# Shaping a nanobody against a DUF2442 protein

The target is a DUF2442 domain-containing protein from Bacteroidota.

Target sequence: MKFFDYKAEKVEVSEVEIRVTLVDGREAALLISDFPLLKEATSSQRKNVEVINGYALYWPELGEDLSVAGFFEKEMISNNHK

Starting nanobody, numbered sequentially along the chain: QVQLQESGGGLVQPGGSLRLSCAASGDVGSINAIGWYRQSPGKQRELVATIDRSGDTEHVYSVKGRFTISRENAKNAWYLQMNSLKPEDTGVYYCHAMTDGIRLSWGQGTQVTVSS

The predicted pose of the binder on its target:
């Protein structure tokens, strides 16, 4: 499965989760509490996110950089643990 | 986690050439694709070119025919050959790795300035 199968249309950041909607309409969310840089940030900083070519989420103020495919592929989430 | 280091930037006249390098270390076996991006001050990073694990490449229209992304398997290194450079190509160039993990990596960037 290619990373480029998961192109984001939008990202929504709340106090609890990051939610990604793909161009095909599928949605997934991850918890902010799982990402220390996001957890310790202000609401404004968490909302300052860029979608990079549809495939990555980048927070320039925080230096956090997350794969869109990783929201949908369980194995990618597990690899983040290491 | 993957660490990326860009190099090869500099000052060059219009029409000139530069070759950028991206060297990877750490969990390099996890890299599925590399992209080159560029950024002008006050703007978001924009895609320039990508190459995936199978060697398939894509280039944005504005650089097609002038820039070529490539990889050197033996060195965990990727390159952006930039020919026929124009002032609008000026910016900081970053490499970006799409890996097996949720957390991704950018390099520190290398400055390219095209000016007479």
């Amino acid at each position: 499965m290619k990373f480029f199968d998961y192109k984001a249309e939008k990202v929504e950041v709340s106090e609890v989760e990051i939610r990604v909607t793909l161009v095909d309409g599928r949605e997934a969310a991850l918890l902010i509490s799982d990402f220390p840089l996001l957890k310790e940030a202000t609401s404004s900083q968490r909302k300052n996110v860029e979608v990079i070519n549809g495939y990555a989420l980048y927070w320039p103020e925080l230096g956090e950089d997350l794969s869109v495919a990783g929201f949908f592929e369980k194995e990618m989430i597990s690899n983040n643990h290491k | 986690q993957v660490q990326l280091q860009e190099s090869g930037g500099g000052l060059v006249q219009p029409g000139g050439s530069l070759r950028l390098s991206c060297a990877a270390s750490g969990d390099v076996g996890s890299i599925n694709a590399i992209g080159w991006y560029r950024q002008s001050p006050g703007k978001q990073r924009e895609l320039v070119a990508t190459i995936d694990r199978s060697g398939d490449t894509e280039h944005v229209y504005s650089v097609k025919g002038r820039f070529t992304i490539s990889r050197e398997n033996a060195k965990n290194a990727w390159y952006l050959q930039m020919n026929s450079l124009k002032p609008e190509d000026t910016g900081v160039y970053y490499c970006h790795a799409m890996t097996d993990g949720i957390r991704l990596s950018w390099g520190q960037g290398t400055q390219v300035t095209v000016s007479s």

All the structures and binding outcomes here are computed predictions, and none has been measured.

## The CDR3 loop and its CDR1 neighbours

Q: The binder's Met98, in CDR3, rests against target Phe3 and Tyr55. Does changing methionine 98 to tryptophan make it bind more or less avidly?

A: Far less avidly, the model predicts, and no reliable complex emerges. The rigid double ring is probably too bulky here. Only improvements are carried forward, so Met98 stays.

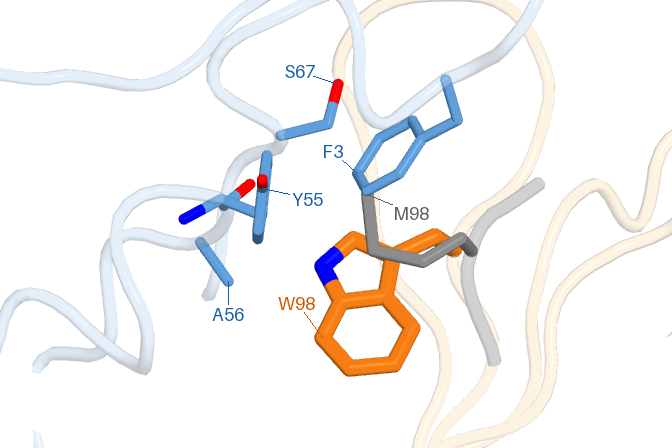
Methionine 98 to tryptophan, with the old side chain in gray, the new one in orange, and target Phe3, Tyr55, Ala56 and Ser67 in blue. The close-ups each come from a single predicted structure, whose polar contacts are dashed; the text follows the consensus of the predictions, so the two can differ.

Q: Binder Asn32, in CDR1, touches target Phe3, while binder Arg103 grazes a patch around target Phe35 and Leu66. Would ordering asparagine 32 to glutamine with arginine 103 to histidine give me a better binder?

A: Yes, a better predicted binder, and it becomes the best design so far. His103 settles against Phe35 and Leu66, which may suit a compact ring better than a long, charged chain. Gln32 makes no lasting contact. The binder also shifts, bringing its framework Leu47 to target Phe4 and Asn53. Neither mutation can take sole credit.

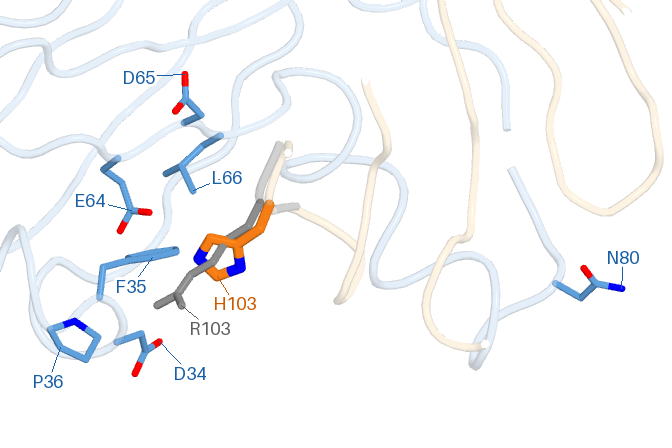
Arginine 103 to histidine, near target Phe35, Glu64 and Leu66.

Q: Binder Ala33 touches target Phe3, and binder Ile102 sits among target Leu30, Phe35, Leu66, Gly70, Phe71 and Lys74. Is alanine 33 to isoleucine with isoleucine 102 to valine an improvement or a regression?

A: A predicted regression. Ile33 still meets Phe3, but Val102 no longer reaches Leu30 or Lys74, possibly leaving this largely hydrophobic pocket underfilled.

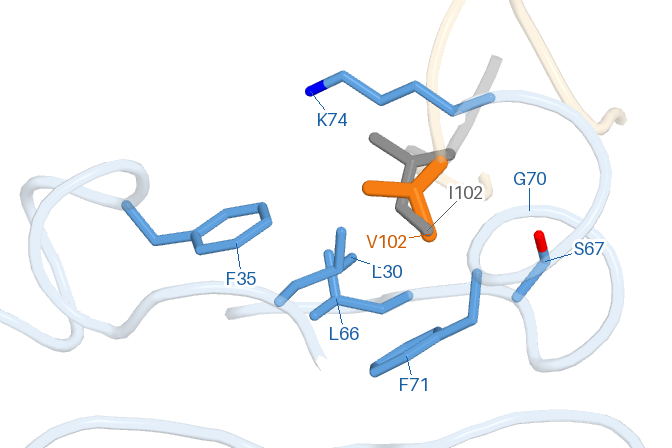
Isoleucine 102 to valine, among target Leu30, Phe35, Leu66 and Phe71.

Q: Binder His103 lies against target Phe35 and Leu66. Would you expect histidine 103 to proline to help engagement?

A: No, it should hinder it severely, and the model cannot place the binder with confidence. Proline removes the aromatic ring and restricts the backbone, which may distort the neighbours that hydrogen bond to the target.

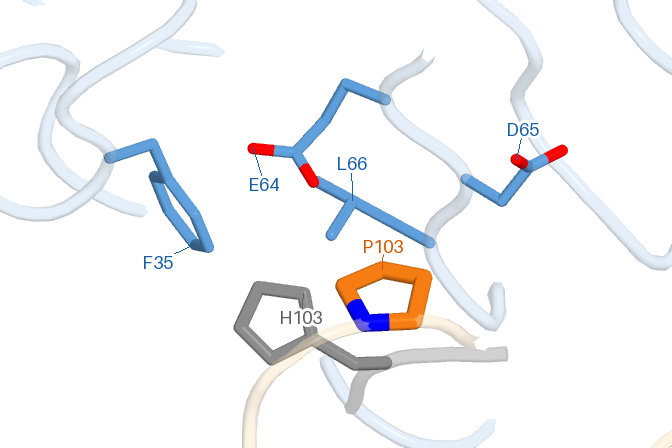
Histidine 103 to proline, overlaid on the earlier pose beside target Phe35 and Leu66.

## CDR2 and the tip of CDR3

Q: Binder Asp56 brushes target Lys2, and binder Gly101 skims target Gly70 and Lys74. Could aspartate 56 to tyrosine with glycine 101 to arginine give a tighter hold?

A: No, the predicted hold stays similar, so neither is kept. Tyr56 leans on target Met1 and Lys2, while Arg101 only grazes Lys74. The added contacts bring no clear benefit.

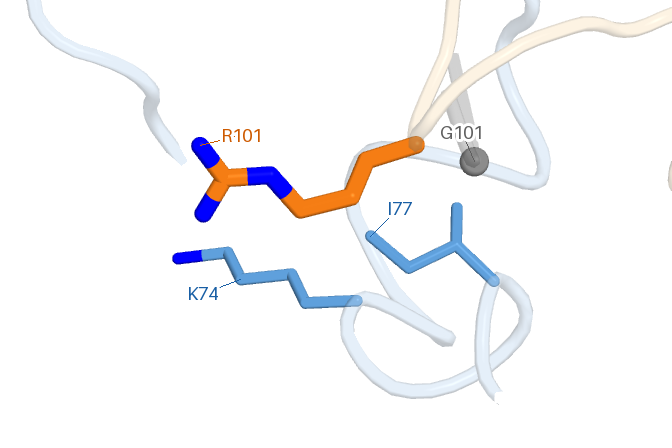
Glycine 101 to arginine, near target Lys74 and Ile77.

Q: Binder Glu58 lies against target Lys2 and Phe4 and hydrogen bonds to the backbone of target Phe3 and Phe4. Binder Gly101 borders the pocket that Ile102 fills. Does combining glutamate 58 to lysine, glycine 101 to tryptophan and isoleucine 102 to leucine raise binding?

A: It doesn't; predicted binding falls sharply, with no dependable structure. Lysine might seem a better neighbour for nearby target Asp5, but its side chain cannot accept hydrogen bonds as glutamate does. Any of the three mutations could be responsible.

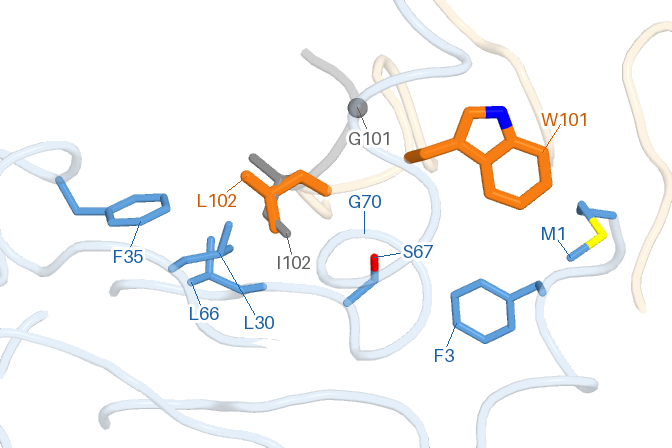
Isoleucine 102 to leucine and glycine 101 to tryptophan, with target Phe3, Leu30, Phe35 and Leu66.

Q: Binder Thr50, in CDR2, touches target Phe3, and binder Ile102 occupies the pocket. Does a mutant with threonine 50 to methionine and isoleucine 102 to valine bind more or less avidly?

A: Far less avidly in the prediction, which finds no convincing arrangement. Methionine may crowd Phe3 while valine takes packing away from the pocket.

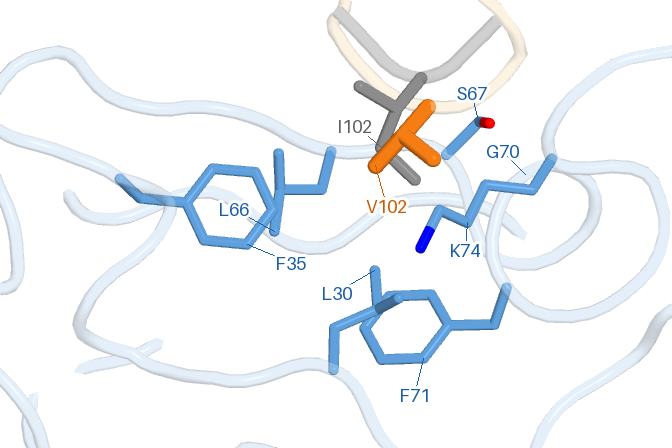
Isoleucine 102 to valine, with target Leu30, Phe35 and Phe71.

Q: Binder Asp100 makes only glancing contact with target Lys74. Would ordering aspartate 100 to methionine give me a better binder?

A: No, a worse one is predicted. Met100 merely brushes target Phe3 and Met76, and the binder shifts, pulling its Leu47 off target Phe4 and Asn53. The new hydrophobic side chain apparently finds nowhere to bury itself.

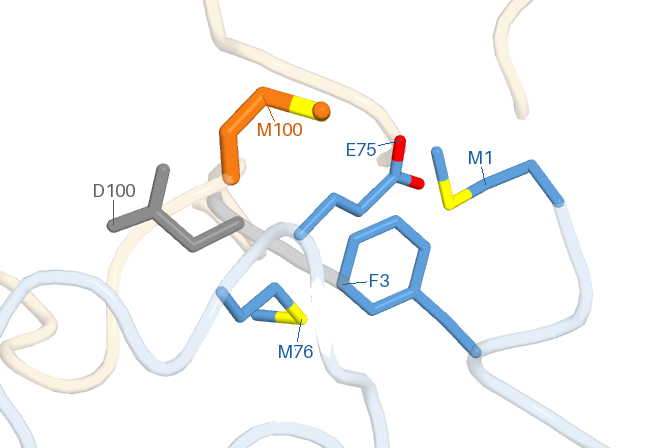
Aspartate 100 to methionine near target Phe3 and Met76, with the old binder overlaid on the new pose.

Q: Binder Glu58 bonds to the target backbone at Phe3 and Phe4, and binder Gly101 skims target Gly70 and Lys74. Is glutamate 58 to aspartate with glycine 101 to aspartate an improvement or a regression?

A: A computed regression. The binder moves, Asp58 has no stable partner, and Asp101 makes only faint contacts. Aspartate keeps glutamate's charge but is one carbon shorter, which suggests that reach matters at position 58.

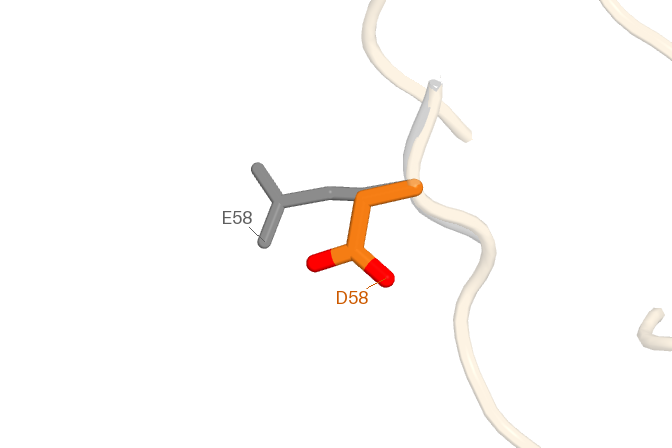
Glutamate 58 to aspartate, with the old binder overlaid on the new pose and no target residue close enough to draw.

Q: Binder Ile102 spans the target pocket from Leu30 to Lys74. Would you expect isoleucine 102 to valine, on its own, to help?

A: No, it should hinder engagement. Val102 keeps the backbone hydrogen bond with target Ser67 but loses Leu30 and Lys74. With the mutation isolated, the likely cause is the packing supplied by a single carbon.

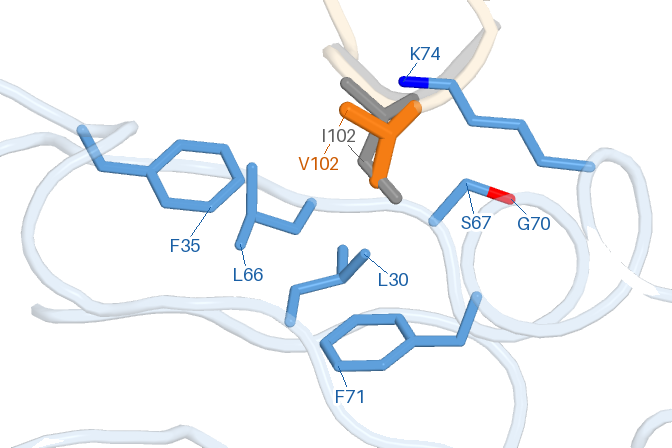
Isoleucine 102 to valine, with target Leu30, Ser67 and Lys74.

Q: Binder Ala33 and Glu58 both meet target Phe3, and binder His103 covers target Phe35 and Leu66. Could alanine 33 to tryptophan, glutamate 58 to glutamine and histidine 103 to glycine tighten the hold?

A: No, the modelled hold is much looser and the binder's position uncertain. Crowding at 33, weaker hydrogen bonds at 58 and a missing ring at 103 are all plausible causes.

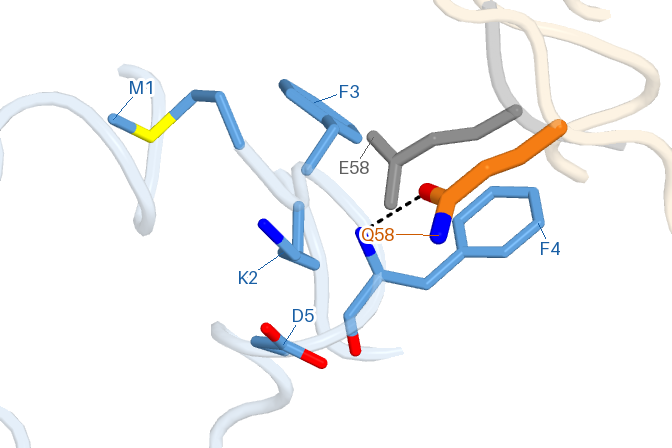
Glutamate 58 to glutamine, beside target Met1 through Asp5.

## The target strand and its surroundings

Q: Binder Leu104 lies on target Ala56 and the strand from Asp65 to Ser67. Binder Glu58 bonds to target Phe4, which binder His59 just brushes. Does combining glutamate 58 to arginine, histidine 59 to tyrosine and leucine 104 to phenylalanine raise binding?

A: It doesn't; computed binding drops steeply, leaving no trustworthy complex. Arginine cannot replace glutamate as a hydrogen bond acceptor, and phenylalanine may be too large, but the effects cannot be separated.

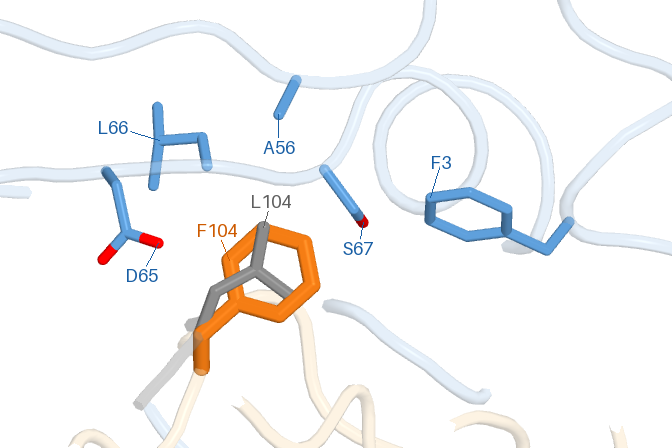
Leucine 104 to phenylalanine, with target Phe3, Ala56, Asp65 and Ser67.

Q: Binder Leu104 touches target Ala56, Asp65, Leu66 and Ser67, and its backbone pairs with that of Asp65. Does the leucine 104 to isoleucine mutant bind more or less avidly?

A: More avidly, by prediction, making it the best design so far. Ile104 has the same partners, so the contacts do not explain the gain. Its branch close to the backbone may favor the extended shape needed to pair with a strand.

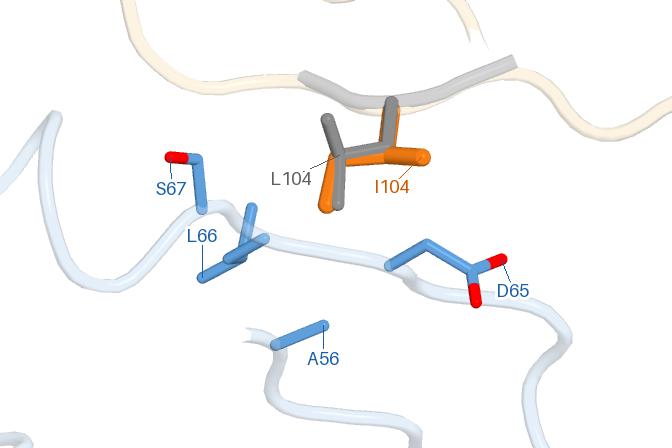
Leucine 104 to isoleucine, against target Ala56, Asp65, Leu66 and Ser67.

Q: Binder Ile104 now covers that patch, and binder Gly101 grazes target Gly70. Would ordering glycine 101 to asparagine with isoleucine 104 to asparagine give me a better binder?

A: No, a far worse one is expected. The binder shifts, and its Asn101 meets target Asn79 and Asn80. Asn104 gains a hydrogen bond to target Ser67 but loses Ala56 and Leu66. That polar bond seems a poor substitute for hydrophobic packing.

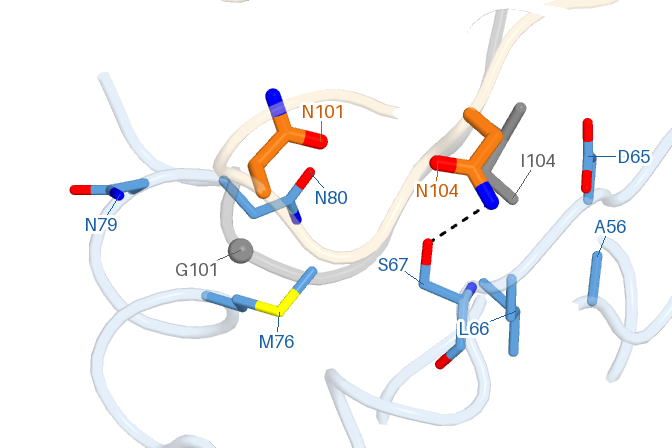
Isoleucine 104 and glycine 101 each changed to asparagine, with target Ala56, Ser67, Asn79 and Asn80.

## The target's N-terminus and the pocket

Q: Binder Asp52 bonds to the target backbone at Met1, binder Glu58 does so at Phe3 and Phe4, and binder Ile102 fills the pocket. Is aspartate 52 to valine with glutamate 58 to tryptophan and isoleucine 102 to glutamine an improvement or a regression?

A: A large predicted regression, with no credible placement. The mutant removes two hydrogen-bonding carboxylates and offers the greasy pocket a polar amide, and each change could contribute.

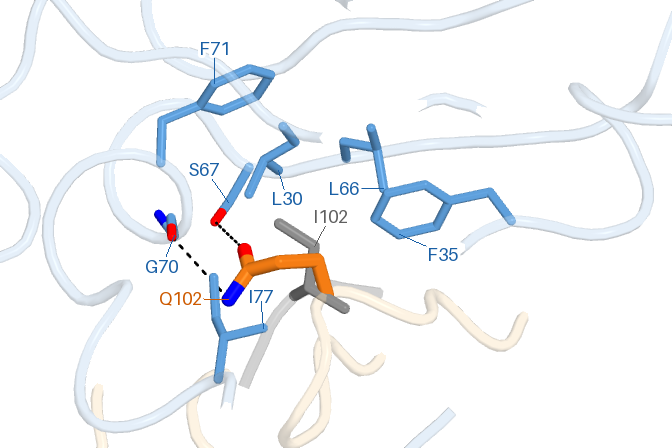
Isoleucine 102 to glutamine, among target Leu30, Phe35, Leu66 and Phe71.

Q: Binder Met98 now touches target Met1, Phe3 and Ser67, while binder Gln32 and Asp100 have no regular partners. Would you expect glutamine 32 to asparagine, methionine 98 to valine and aspartate 100 to asparagine to help?

A: Yes, they should help, and this becomes the best design so far. Val98 keeps the same partners, Asn32 brushes target Met1, and Asn100 stays free. Valine may offer similar packing with less flexibility to lose, though no mutant tests it alone.

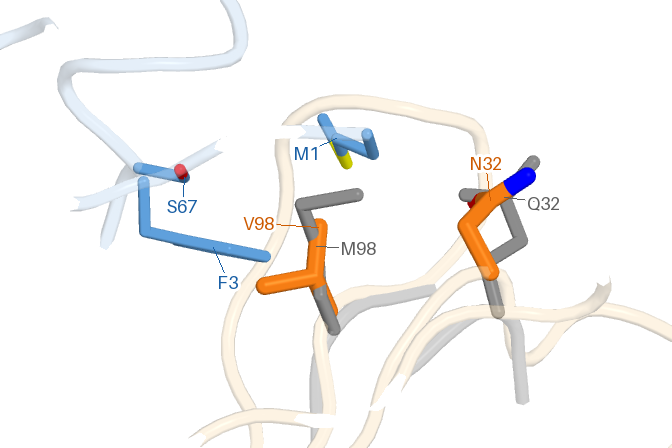
Methionine 98 to valine and glutamine 32 to asparagine, with target Met1, Phe3 and Ser67.

Q: Binder Thr50 rests on target Phe3, and binder Asp56 skims target Lys2. Could threonine 50 to leucine with aspartate 56 to glutamate tighten the hold?

A: No, the predicted hold is far looser, and the geometry is unresolved. Position 56 accepts tyrosine in an earlier mutant, so suspicion falls on the extra bulk at 50.

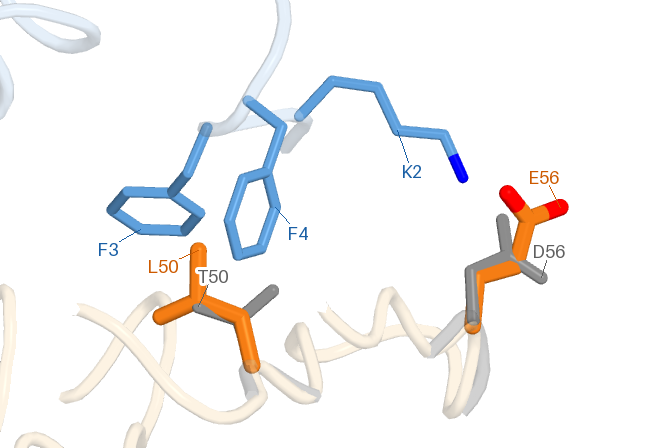
Threonine 50 to leucine and aspartate 56 to glutamate, overlaid on the earlier pose beside target Lys2, Phe3 and Phe4.

Q: Binder Thr50 touches target Phe3, whereas binder Asn100 has no settled contact. Does threonine 50 to methionine with asparagine 100 to arginine raise binding?

A: It doesn't; modelled binding is much lower, again without a reliable complex. Every mutant that enlarges position 50 fares badly, suggesting little room beside Phe3, although each carries a second mutation.

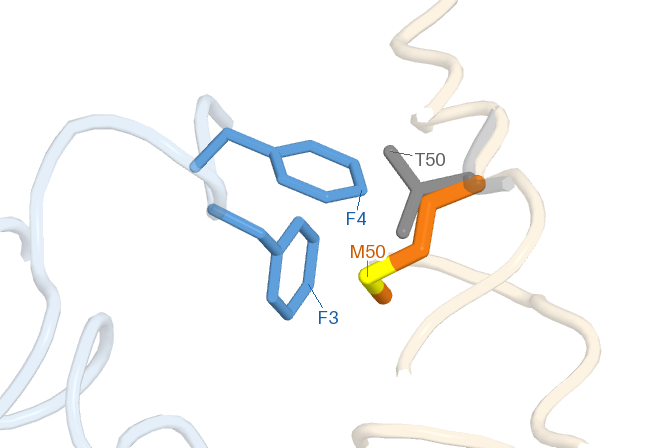
Threonine 50 to methionine, overlaid on the earlier pose beside target Phe3 and Phe4.

Q: Binder Asn100 is free, and binder Ile102 contacts target Leu30, Phe35, Leu66, Gly70 and Phe71. Does a mutant with asparagine 100 to serine and isoleucine 102 to leucine bind more or less avidly?

A: Far less avidly, according to the model. Ser100 grazes target Met76 and Asn79, while Leu102 trades target Leu66 for Ile77. Leucine matches isoleucine in size, so the pocket may be sensitive to branching, though serine could share the blame.

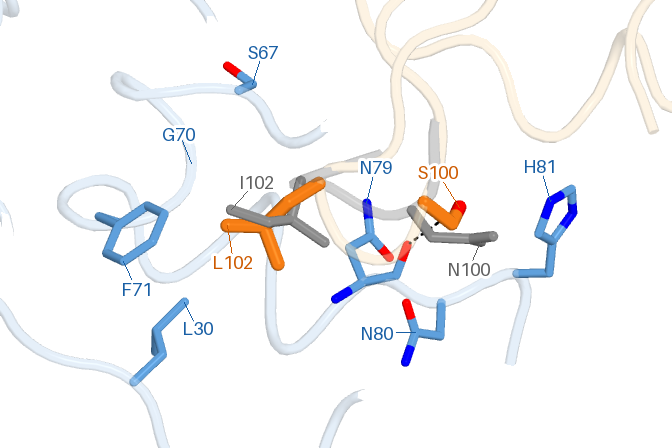
Isoleucine 102 to leucine and asparagine 100 to serine, with target Leu30, Phe71 and Asn79.

## The whole interface

The best design overall carries methionine 98 to valine, aspartate 100 to asparagine, arginine 103 to histidine and leucine 104 to isoleucine, with position 32 back at its original asparagine. It is predicted to bind far better than the starting nanobody, in a confidently modelled complex.

Final sequence: QVQLQESGGGLVQPGGSLRLSCAASGDVGSINAIGWYRQSPGKQRELVATIDRSGDTEHVYSVKGRFTISRENAKNAWYLQMNSLKPEDTGVYYCHAVTNGIHISWGQGTQVTVSS

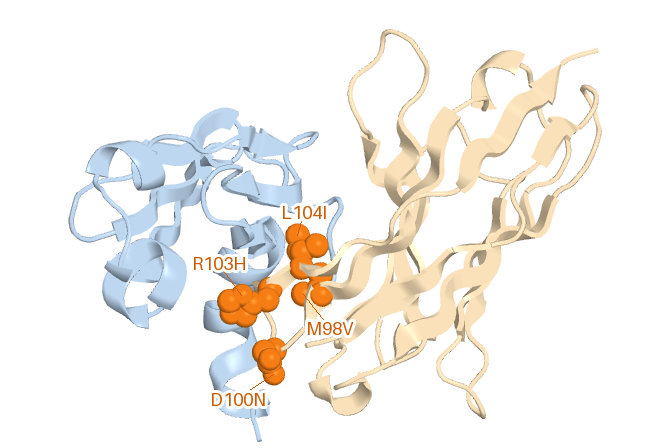
The final complex, with the target in pale blue, the binder in pale orange and side chains that differ from the start as orange spheres.

The predictions favor a CDR3 that pairs its backbone with target Ser67 and Asp65 through binder positions 102 and 104. Isoleucine does best at both, filling the hydrophobic pocket from 102 and covering target Ala56 and Leu66 from 104. Between them, histidine at 103 lies on target Phe35 and hydrogen bonds to target Glu64, while the binder's Trp106 bonds to target Asp65.

At the target's N-terminus, the predictions favor compact binder residues around Phe3, namely Ala33, Thr50 and Val98. The binder's Leu47 and Val60 give target Phe4 a hydrophobic surface, and its Asp52 and Glu58 accept hydrogen bonds from the target backbone.

They disfavor tryptophan at 98, valine at 102 and proline at 103, each tested alone. Combined mutants also argue, less directly, against enlarging Thr50, replacing Glu58, putting leucine at 102, or placing polar side chains at 102 or 104.